A binder for this site had to cover greasy side chains while accommodating the charged and polar groups among them, since burying such a group without a partner carries a cost. The target was a transcription elongation factor GreA/GreB C-terminal domain-containing protein from Candidatus Omnitrophota, and the binder was an antibody Fv. All structures and outcomes described here were computed, by predicting each complex and assessing its interface, and none was measured.

Target sequence: MCIIKKSDYRRIKELIIGYEAGSFPDRQTKKRILFLKEKLNKAKKVDDASLGLVDIVYLNSAVRFKNISTAEEKEYLFVIPKIECKELGRVSVLSNLGIALLGHKKGDTVEVKEFDGSKYSVQILKIQPTSELWIKRLEQYI

Starting design: VH: EVQLVESGGGLVQPGGSLRLSCAASGFTFSDSAMVWVRQAPGKGLEWVAFIGDDGRSTYYADTMKGRFTISRDNSKNTLYLQMNSLRAEDTAVYYCTRDNLDTELLDVWGQGTLVTVSS VL: DIQMTQSPSSLSASVGDRVTITCSASSSVKPVYWYQQKPGKSPKPWIYRTSNLESGVPSRFSGSGSGTDFTLTISSLQPEDFATYYCQHYKLFRRTFGQGTKVEIK

This is the structural model for those sequences.
């Protein structure tokens, strides 16, 4: 069972609405949006204040994780698509990895399924906040 | 004039503690992320810690894990570094710096304050 | 854990020489950043995102590279370019500096 902050639920729904109302998305983006919609529908929505004690992946969190097969550790900040920059460690919350990790807890092992049918598992090691003001400024600048 | 001024350095024995301060002026401190960088005498630069504009997000170099705490007081335009369990290898000039959102460079540097850890 | 290794550690060159400093990462990185530090002074921001000059940086400086190998080039060395240059990796607010390259005038 995934847990999603109500503020994240609202923000991600706004992103989906924007994609569906705006530019015609490519085939892979369409598949990701459909999967994300189903995940949002099934997730337990909780008030932001009630999450102070639960270590879950949320929008604008920095997540350190380990690929189970390779033991390789990576750390990404999961952001809205507009400010994605993988070179700087920012990955879209709408990516396959982002959608898979969203709402999962520290310590969880999560399967990530790629469009080519390949899959791999990651274990969530650490979740850290970032500055909301810094994120907002970055979103407005770009 | 944008300015950062560090203070609080000095001689301290191994195992001791020291608190560094950095006074900021000439810009809106509460809108800026801040960083500490150190440089051992005759050596290169080493990143120490990062703090976000509101003080809630903090990141540390692995070598400082658990011993150093970065903090800020936005009402006083002041950045802090609390250093505990000091070791000889912590001897360095400590620089207060500002993180530039547009470029990711550390764009403003103070003059540095020297911390010497010696018996 | 990314290591940044600069080469050479120091070099001597004459005014007017073309100088190239390299920065090698232990694994693929992108982009990198450069700082200049003169003796007794604090570092100055110099190049961001591999190839963009910070305001006030002379056009004789350039940066390039990809993957694991990056360079800072001075096309015609001037007396004021005597300094130590540091490359830096940036990811998610974390920074790793190279050990520095000291440029001396012959």
């Amino acid at each position: 069972m995934c847990i999603i902050k109500k503020s994240d639920y609202r923000r991600i729904k706004e992103l989906i609405i924007g994609y569906e109302a705006g530019s015609f998305p490519d085939r892979q983006t369409k598949k990701r949006i459909l999967f994300l919609k189903e995940k949002l529908n099934k997730a337990k929505k909780v008030d932001d204040a009630s999450l102070g004690l639960v270590d879950i992946v949320y929008l604008n969190s920095a997540v350190r994780f380990k690929n189970i097969s390779t033991a390789e550790e990576k750390e990404y900040l999961f952001v809205i698509p507009k400010i994605e920059c993988k070179e700087l460690g920012r990955v879209s919350v709408l990516s396959n990895l982002g959608i898979a990790l969203l709402g999962h807890k520290k310590g969880d092992t999560v399967e990530v399924k790629e469009f080519d049918g390949s899959k791999y598992s990651v274990q969530i090691l650490k979740i850290q906040p970032t500055s909301e003001l810094w994120i907002k400024r970055l979103e407005q600048y770009i | 004039e944008v300015q950062l001024v560090e203070s609080g350095g000095g001689l301290v024995q191994p195992g001791g503690s020291l608190r560094l301060s950095c006074a900021a002026s000439g810009f809106t401190f509460s809108d800026s992320a801040m960083v500490w960088v150190r440089q051992a005498p005759g050596k290169g630069l080493e990143w120490v810690a990062f703090i976000g504009d509101d003080g809630r997000s903090t990141y540390y170099a692995d070598t400082m894990k658990g011993r150093f705490t970065i903090s800020r007081d936005n009402s006083k335009n002041t950045l802090y570094l609390q250093m505990n369990s000091l070791r000889a290898e912590d001897t360095a000039v400590y620089y207060c710096t500002r993180d530039n959102l547009d470029t990711e460079l550390l764009d403003v540097w103070g003059q540095g304050t020297l911390v010497t850890v010696s018996s | 854990d990314i290591q940044m290794t600069q080469s050479p550690s120091s070099l001597s060159a004459s005014v007017g020489d073309r100088v190239t400093i390299t920065c090698s990462a232990s694994s693929s990185v992108k982009p990198v950043y450069w700082y200049q530090q003169k003796p007794g002074k604090s570092p100055k921001p110099w190049i961001y995102r591999t190839s963009n000059l910070e305001s006030g940086v002379p056009s004789r400086f350039s940066g390039s590279g990809s993957g694991t190998d990056f360079t800072l080039t001075i096309s015609s060395l001037q007396p004021e370019d005597f300094a130590t240059y540091y490359c830096q990796h940036y990811k998610l607010f974390r920074r790793t500096f190279g050990q520095g390259t000291k440029v001396e005038i012959k």

Antibody residues are labelled VH or VL and numbered sequentially along each chain, while residues without a chain label belong to the target. In the starting model, VH L101 and VL F93 met a target helix at W134, and VH D53 hydrogen-bonded to S131 just before that helix. Other VL residues gathered around L88, and VL R94 formed a salt bridge with E75.

The first round tried VH S30W in CDR-H1, where the serine had no consistent contact with the target. Computed binding went down, and the starting design was kept. The variant could not be placed reliably on the target, so its contacts offered no explanation.

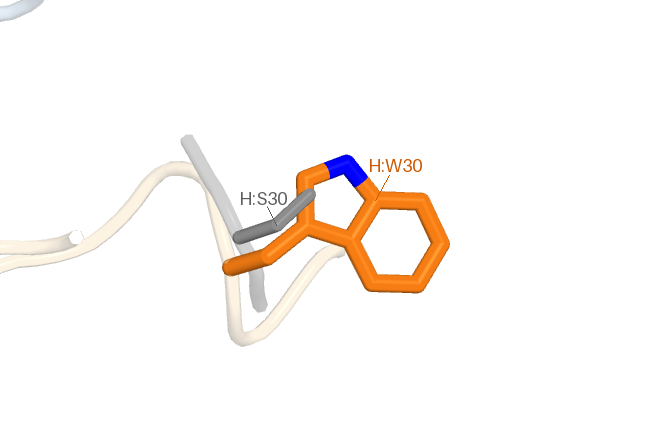
VH S30W, with the old side chain in gray and the new one in orange; target residues, blue in the close-ups, are too distant to be drawn here. Only one of the repeated predictions is pictured each time, with dashes for its possible hydrogen bonds; the discussion ignores those that don't recur across predictions.

Round two combined VH L101G + VL F93I. The leucine in CDR-H3 had rested against W134, R137 and L138, and the phenylalanine in CDR-L3 against T130 and W134. This pair was predicted to bind worse than the starting design and was dropped. No dependable binding arrangement emerged. Glycine has no side chain and isoleucine lacks a flat ring, so poorer coverage of W134 was a plausible cause, though the two effects could not be separated.

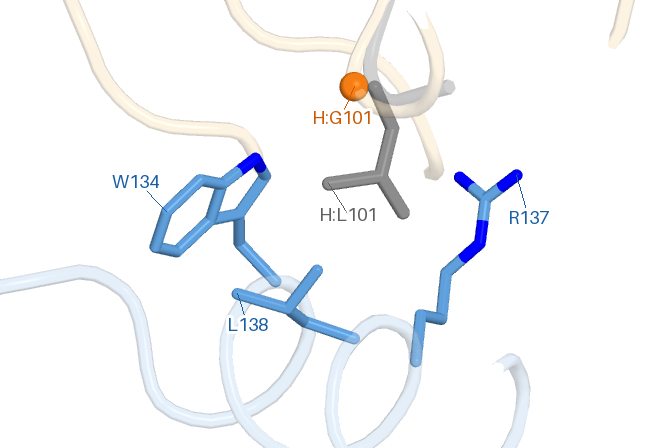
VH L101G, overlaid on the earlier design's pose, with target W134, R137 and L138.

In round three, VH D102E lengthened a CDR-H3 side chain that had only grazed Y141. The modelled interface improved, and this became the best design so far. Glutamate kept the negative charge, but its extra methylene probably supplied the reach to lie against the tyrosine. Contacts also appeared in other loops: VH D31 met R137 and formed a salt bridge with it, and VH D54 settled against S131. Part of the benefit may therefore have come from a wider adjustment of the fit.

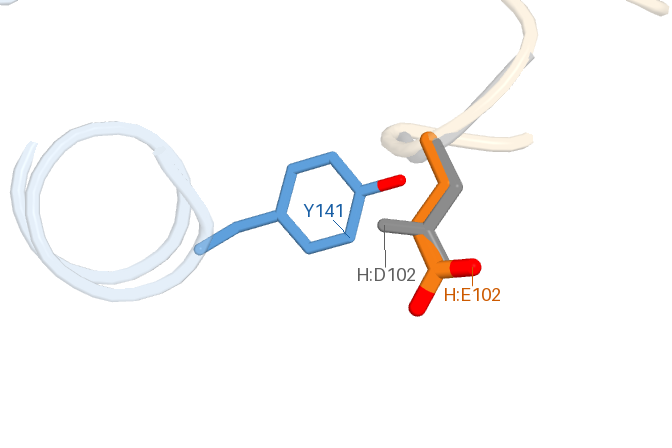
VH D102E with target Y141.

Round four swapped acids for amides with VH D54N + VH D99N. The first aspartate, in CDR-H2, had lain against S131, and the second, in CDR-H3, had brushed W134. Predicted affinity was lower than for the best design so far, so both aspartates stayed. In the variant, VH N54 only skimmed E132 and VH N99 had no stable partner. VH D31 also lost R137, and VH L101 lost L138. These mutations largely preserved shape, suggesting that charge or hydrogen bonding at one or both positions helped to align the loops.

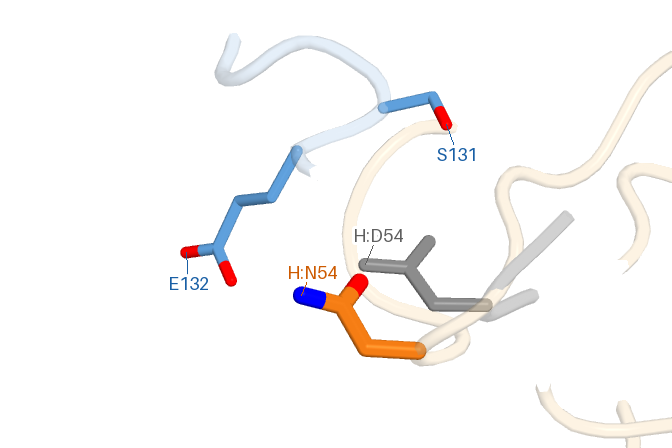
VH D54N with target S131 and E132.

Round five tested VL F93K, replacing the ring that sat against W134. The modelled interaction got much weaker, and the mutation was discarded. Although the resulting complex was too uncertain to inspect, a flexible, charged lysine would be a poor substitute for phenylalanine beside a tryptophan. A preference for an aromatic ring here would also fit round two.

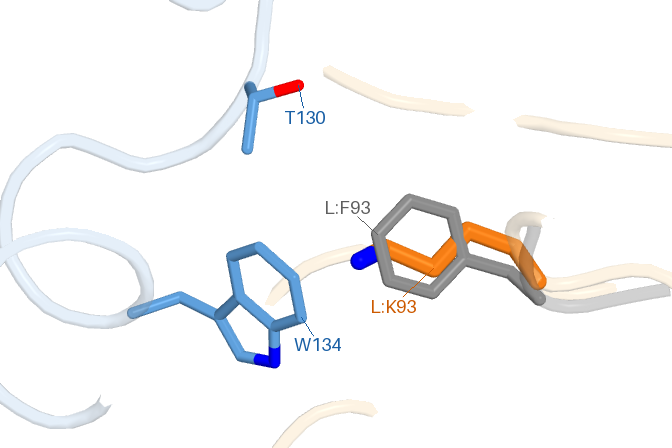
VL F93K with target T130 and W134.

Next door in CDR-L3, round six made VL R94F. The arginine had formed a salt bridge with E75 while lying near the like charge of R64. Computed binding fell sharply, and the arginine was retained. The variant had no trustworthy placement on the target. Phenylalanine cannot pair with a carboxylate, so losing the salt bridge probably outweighed any relief from repulsion.

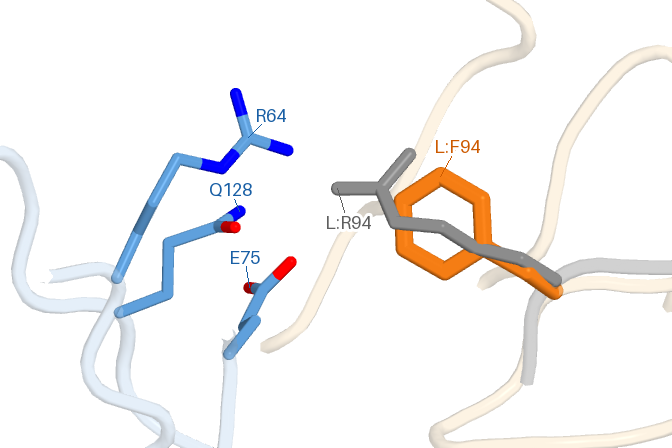
VL R94F with target R64, E75 and Q128.

Round seven paired VH D53N + VH L101G. The CDR-H2 aspartate had hydrogen-bonded to S131 and touched L133, while the leucine had covered W134, R137 and L138. The variant was predicted to bind far worse and was set aside. Its position on the target was unresolved, as with the earlier design containing VH G101. That cast suspicion on the glycine, which would remove packing and loosen the loop, but neither mutation was tested alone.

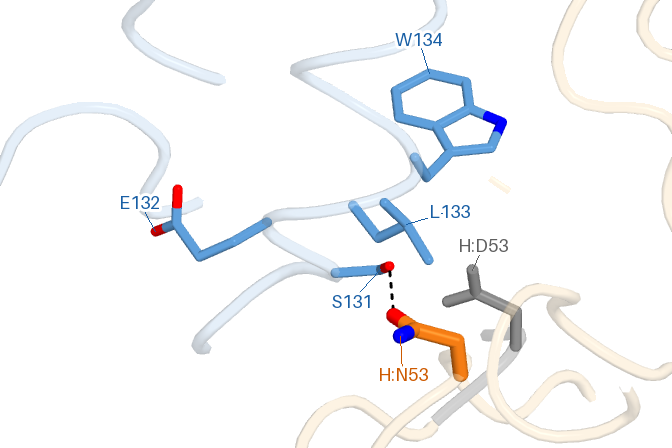
VH D53N with target S131, E132, L133 and W134.

In round eight, VH D31S replaced the CDR-H1 aspartate that lay against R137 and formed a salt bridge with it. Predicted affinity was higher, and the mutation joined VH D102E in the best design so far. The salt bridge gave way to a backbone hydrogen bond with R137. An exposed ion pair may barely repay the cost of shedding water, and a small neutral residue may have let the main chain approach more favorably.

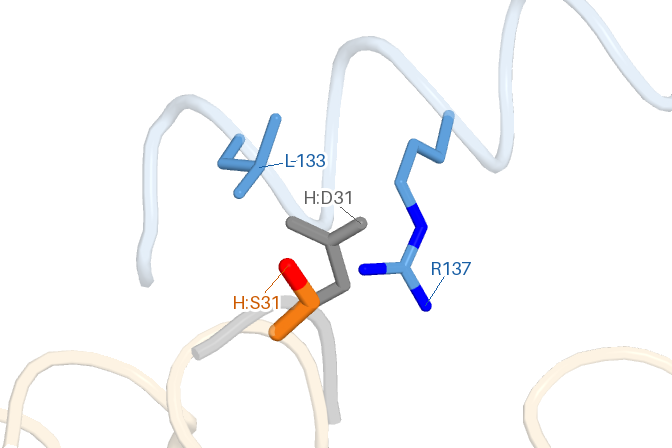
VH D31S with target L133 and R137.

Round nine introduced VH G52M + VL K91R. The CDR-H2 glycine had made no lasting contact, and the CDR-L3 lysine had rested on L88 and G89. The modelled interaction got much stronger, and both mutations were carried forward. VH M52 lay against S131 and W134, apparently filling space that glycine had left empty. VL R91 kept the lysine's contacts, reached Y76 and hydrogen-bonded to the backbone of E75. Elsewhere, VH S57 met Q128 and VH E104 met L88. Both mutations offered plausible benefits, and this round could not divide the credit.

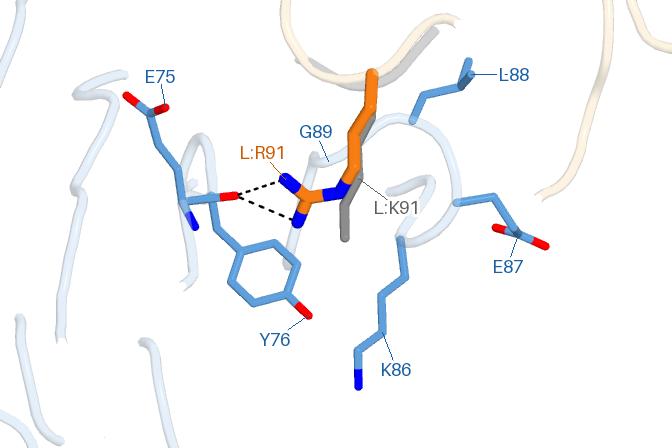
VL K91R with target E75, Y76, K86, E87, L88 and G89.

Round ten used VH L101Y to enlarge the side chain lying across W134, R137 and L138. Computed binding was essentially unchanged, so leucine stayed. Tyrosine kept those partners and added Y141, while VL K30 lost touch with E87. The position evidently had room for a ring, but wider local contact brought no net benefit.

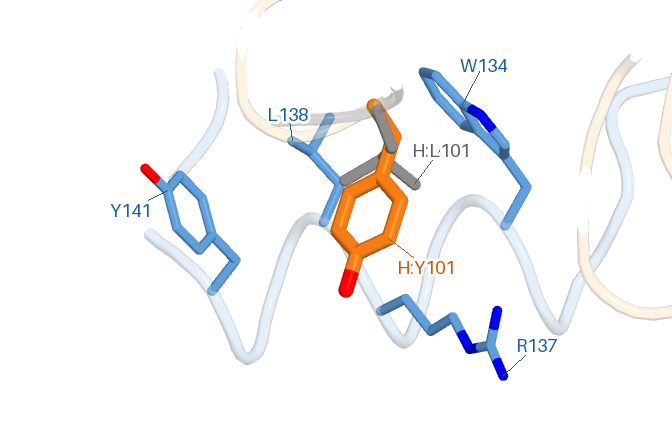
VH L101Y with target W134, R137, L138 and Y141.

Round eleven made VH S31L, at the serine whose backbone bonded to R137. Predicted affinity remained about level, and serine was kept. Leucine preserved the hydrogen bond and added contact with L133, while VL R94 came near the like-charged R64. A main-chain bond does not require a particular side chain, which may explain why these different neutral residues served similarly.

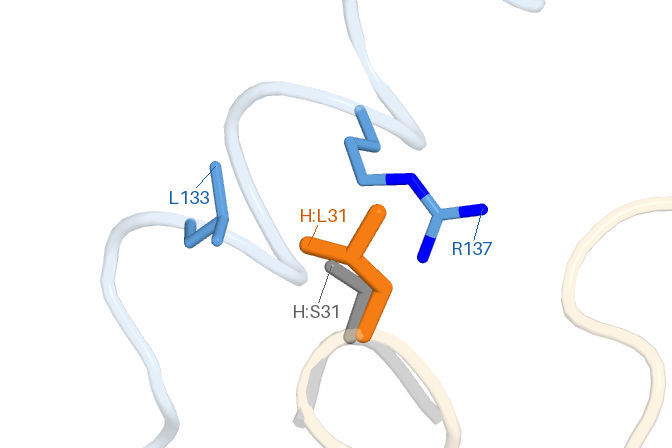
VH S31L with target L133 and R137.

In round twelve, VH E102H changed the residue resting against Y141. The modelled interface neither improved nor deteriorated appreciably, and glutamate remained. Histidine also lay against the tyrosine. Together with round three, this suggested that reaching Y141 mattered more than carrying a negative charge.

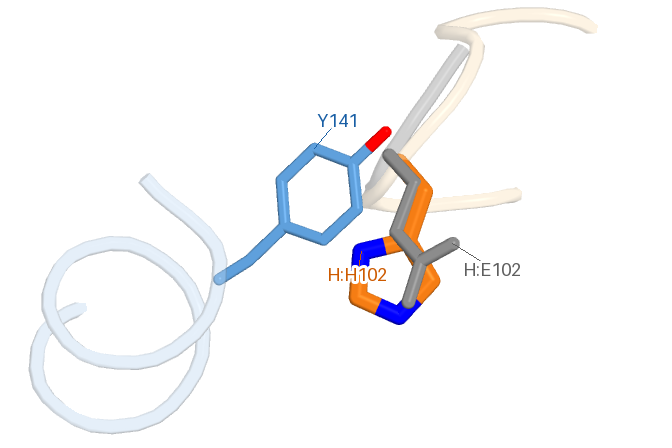
VH E102H with target Y141.

Round thirteen tried VH Y59F + VH L101F. The CDR-H2 tyrosine had made glancing contact with A62, E75 and Q128, and the leucine still covered W134, R137 and L138. The modelled interface deteriorated, and neither mutation was adopted. VH F59 pressed against E75 and VH F101 added Y141 to the leucine's contacts, but VH E104 lost L88. Since a ring had been tolerated at VH 101, removing a hydroxyl near the charged E75 was a possible cause, though the pair left this unsettled.

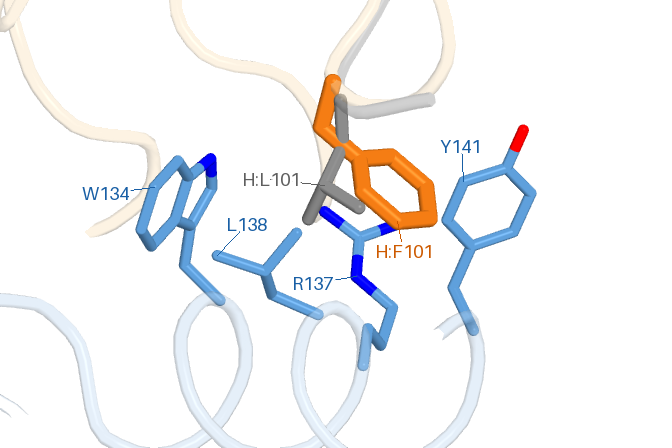
VH L101F with target W134, R137, L138 and Y141.

Round fourteen tested VL R91I, replacing the arginine that bonded to the E75 backbone and touched Y76, L88 and G89. The variant was predicted to bind about as well as the best design so far, which was retained. Isoleucine kept only L88 and G89, and VL R94 again lay near R64. The arginine's extra contacts thus seemed dispensable. This hinted that VH M52 contributed substantially in round nine, although it was never introduced alone.

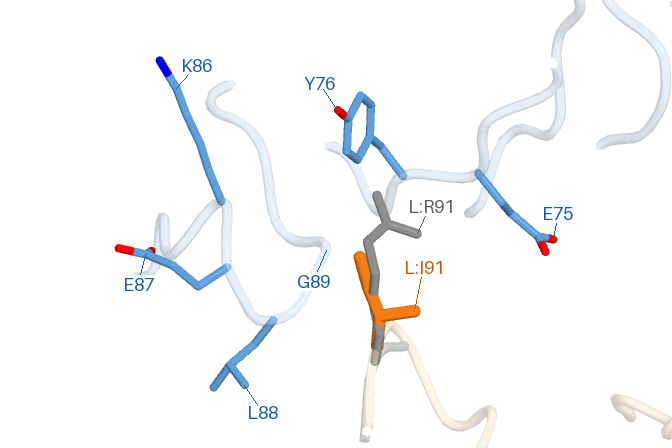
VL R91I with target E75, Y76, K86, E87, L88 and G89.

Round fifteen exchanged basic residues with VL K30R + VL R94K. The CDR-L1 lysine had lain against E87, and the arginine had paired with E75. Computed binding held roughly steady, and the mutations were not taken up. VL R30 only brushed E87 and VH E104 lost L88, but VL K94 maintained the salt bridge. Set beside round six, this suggested that positive charge was the important property at VL 94.

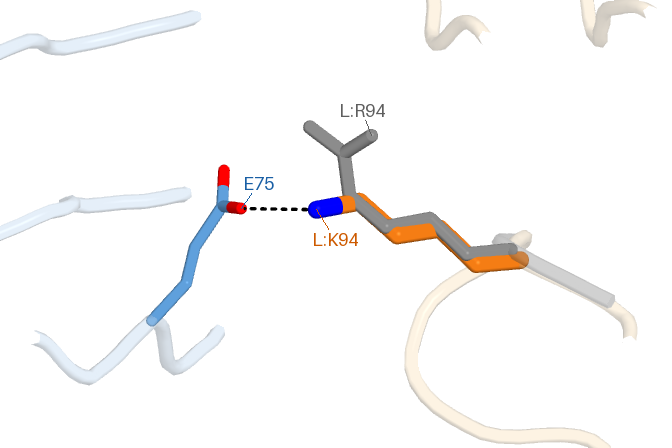
VL R94K with target E75.

The best design overall carried VH D31S + VH G52M + VH D102E + VL K91R. It was predicted to bind far better than the starting design, and its interface was modelled with confidence.

Final design: VH: EVQLVESGGGLVQPGGSLRLSCAASGFTFSSSAMVWVRQAPGKGLEWVAFIMDDGRSTYYADTMKGRFTISRDNSKNTLYLQMNSLRAEDTAVYYCTRDNLETELLDVWGQGTLVTVSS VL: DIQMTQSPSSLSASVGDRVTITCSASSSVKPVYWYQQKPGKSPKPWIYRTSNLESGVPSRFSGSGSGTDFTLTISSLQPEDFATYYCQHYRLFRRTFGQGTKVEIK

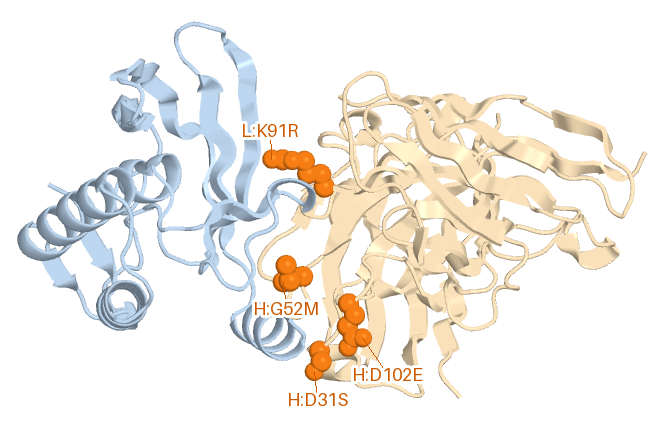
The whole final complex, with the target in pale blue, the binder in pale orange and the side chains that differ from the start as orange spheres.

Taken together, the predictions favored hydrophobic cover around W134, supplied by VH M52, the aromatic VL F93, and leucine or tyrosine at VH 101. They also favored a positive side chain at VL 94 to pair with E75, a residue able to reach Y141 at VH 102, such as glutamate or histidine, and a neutral VH 31 with a backbone bond to R137. Around L88, either arginine or isoleucine served at VL 91, alongside the untested contacts of VL P31, Y90 and L92.

The clearest things to avoid, by these predictions, were lysine at VL 93, phenylalanine in place of the charge at VL 94, and tryptophan at VH 30. Evidence from paired mutations argued less directly against glycine at VH 101, isoleucine at VL 93, amides in place of VH D53, D54 and D99, and loss of the VH Y59 hydroxyl.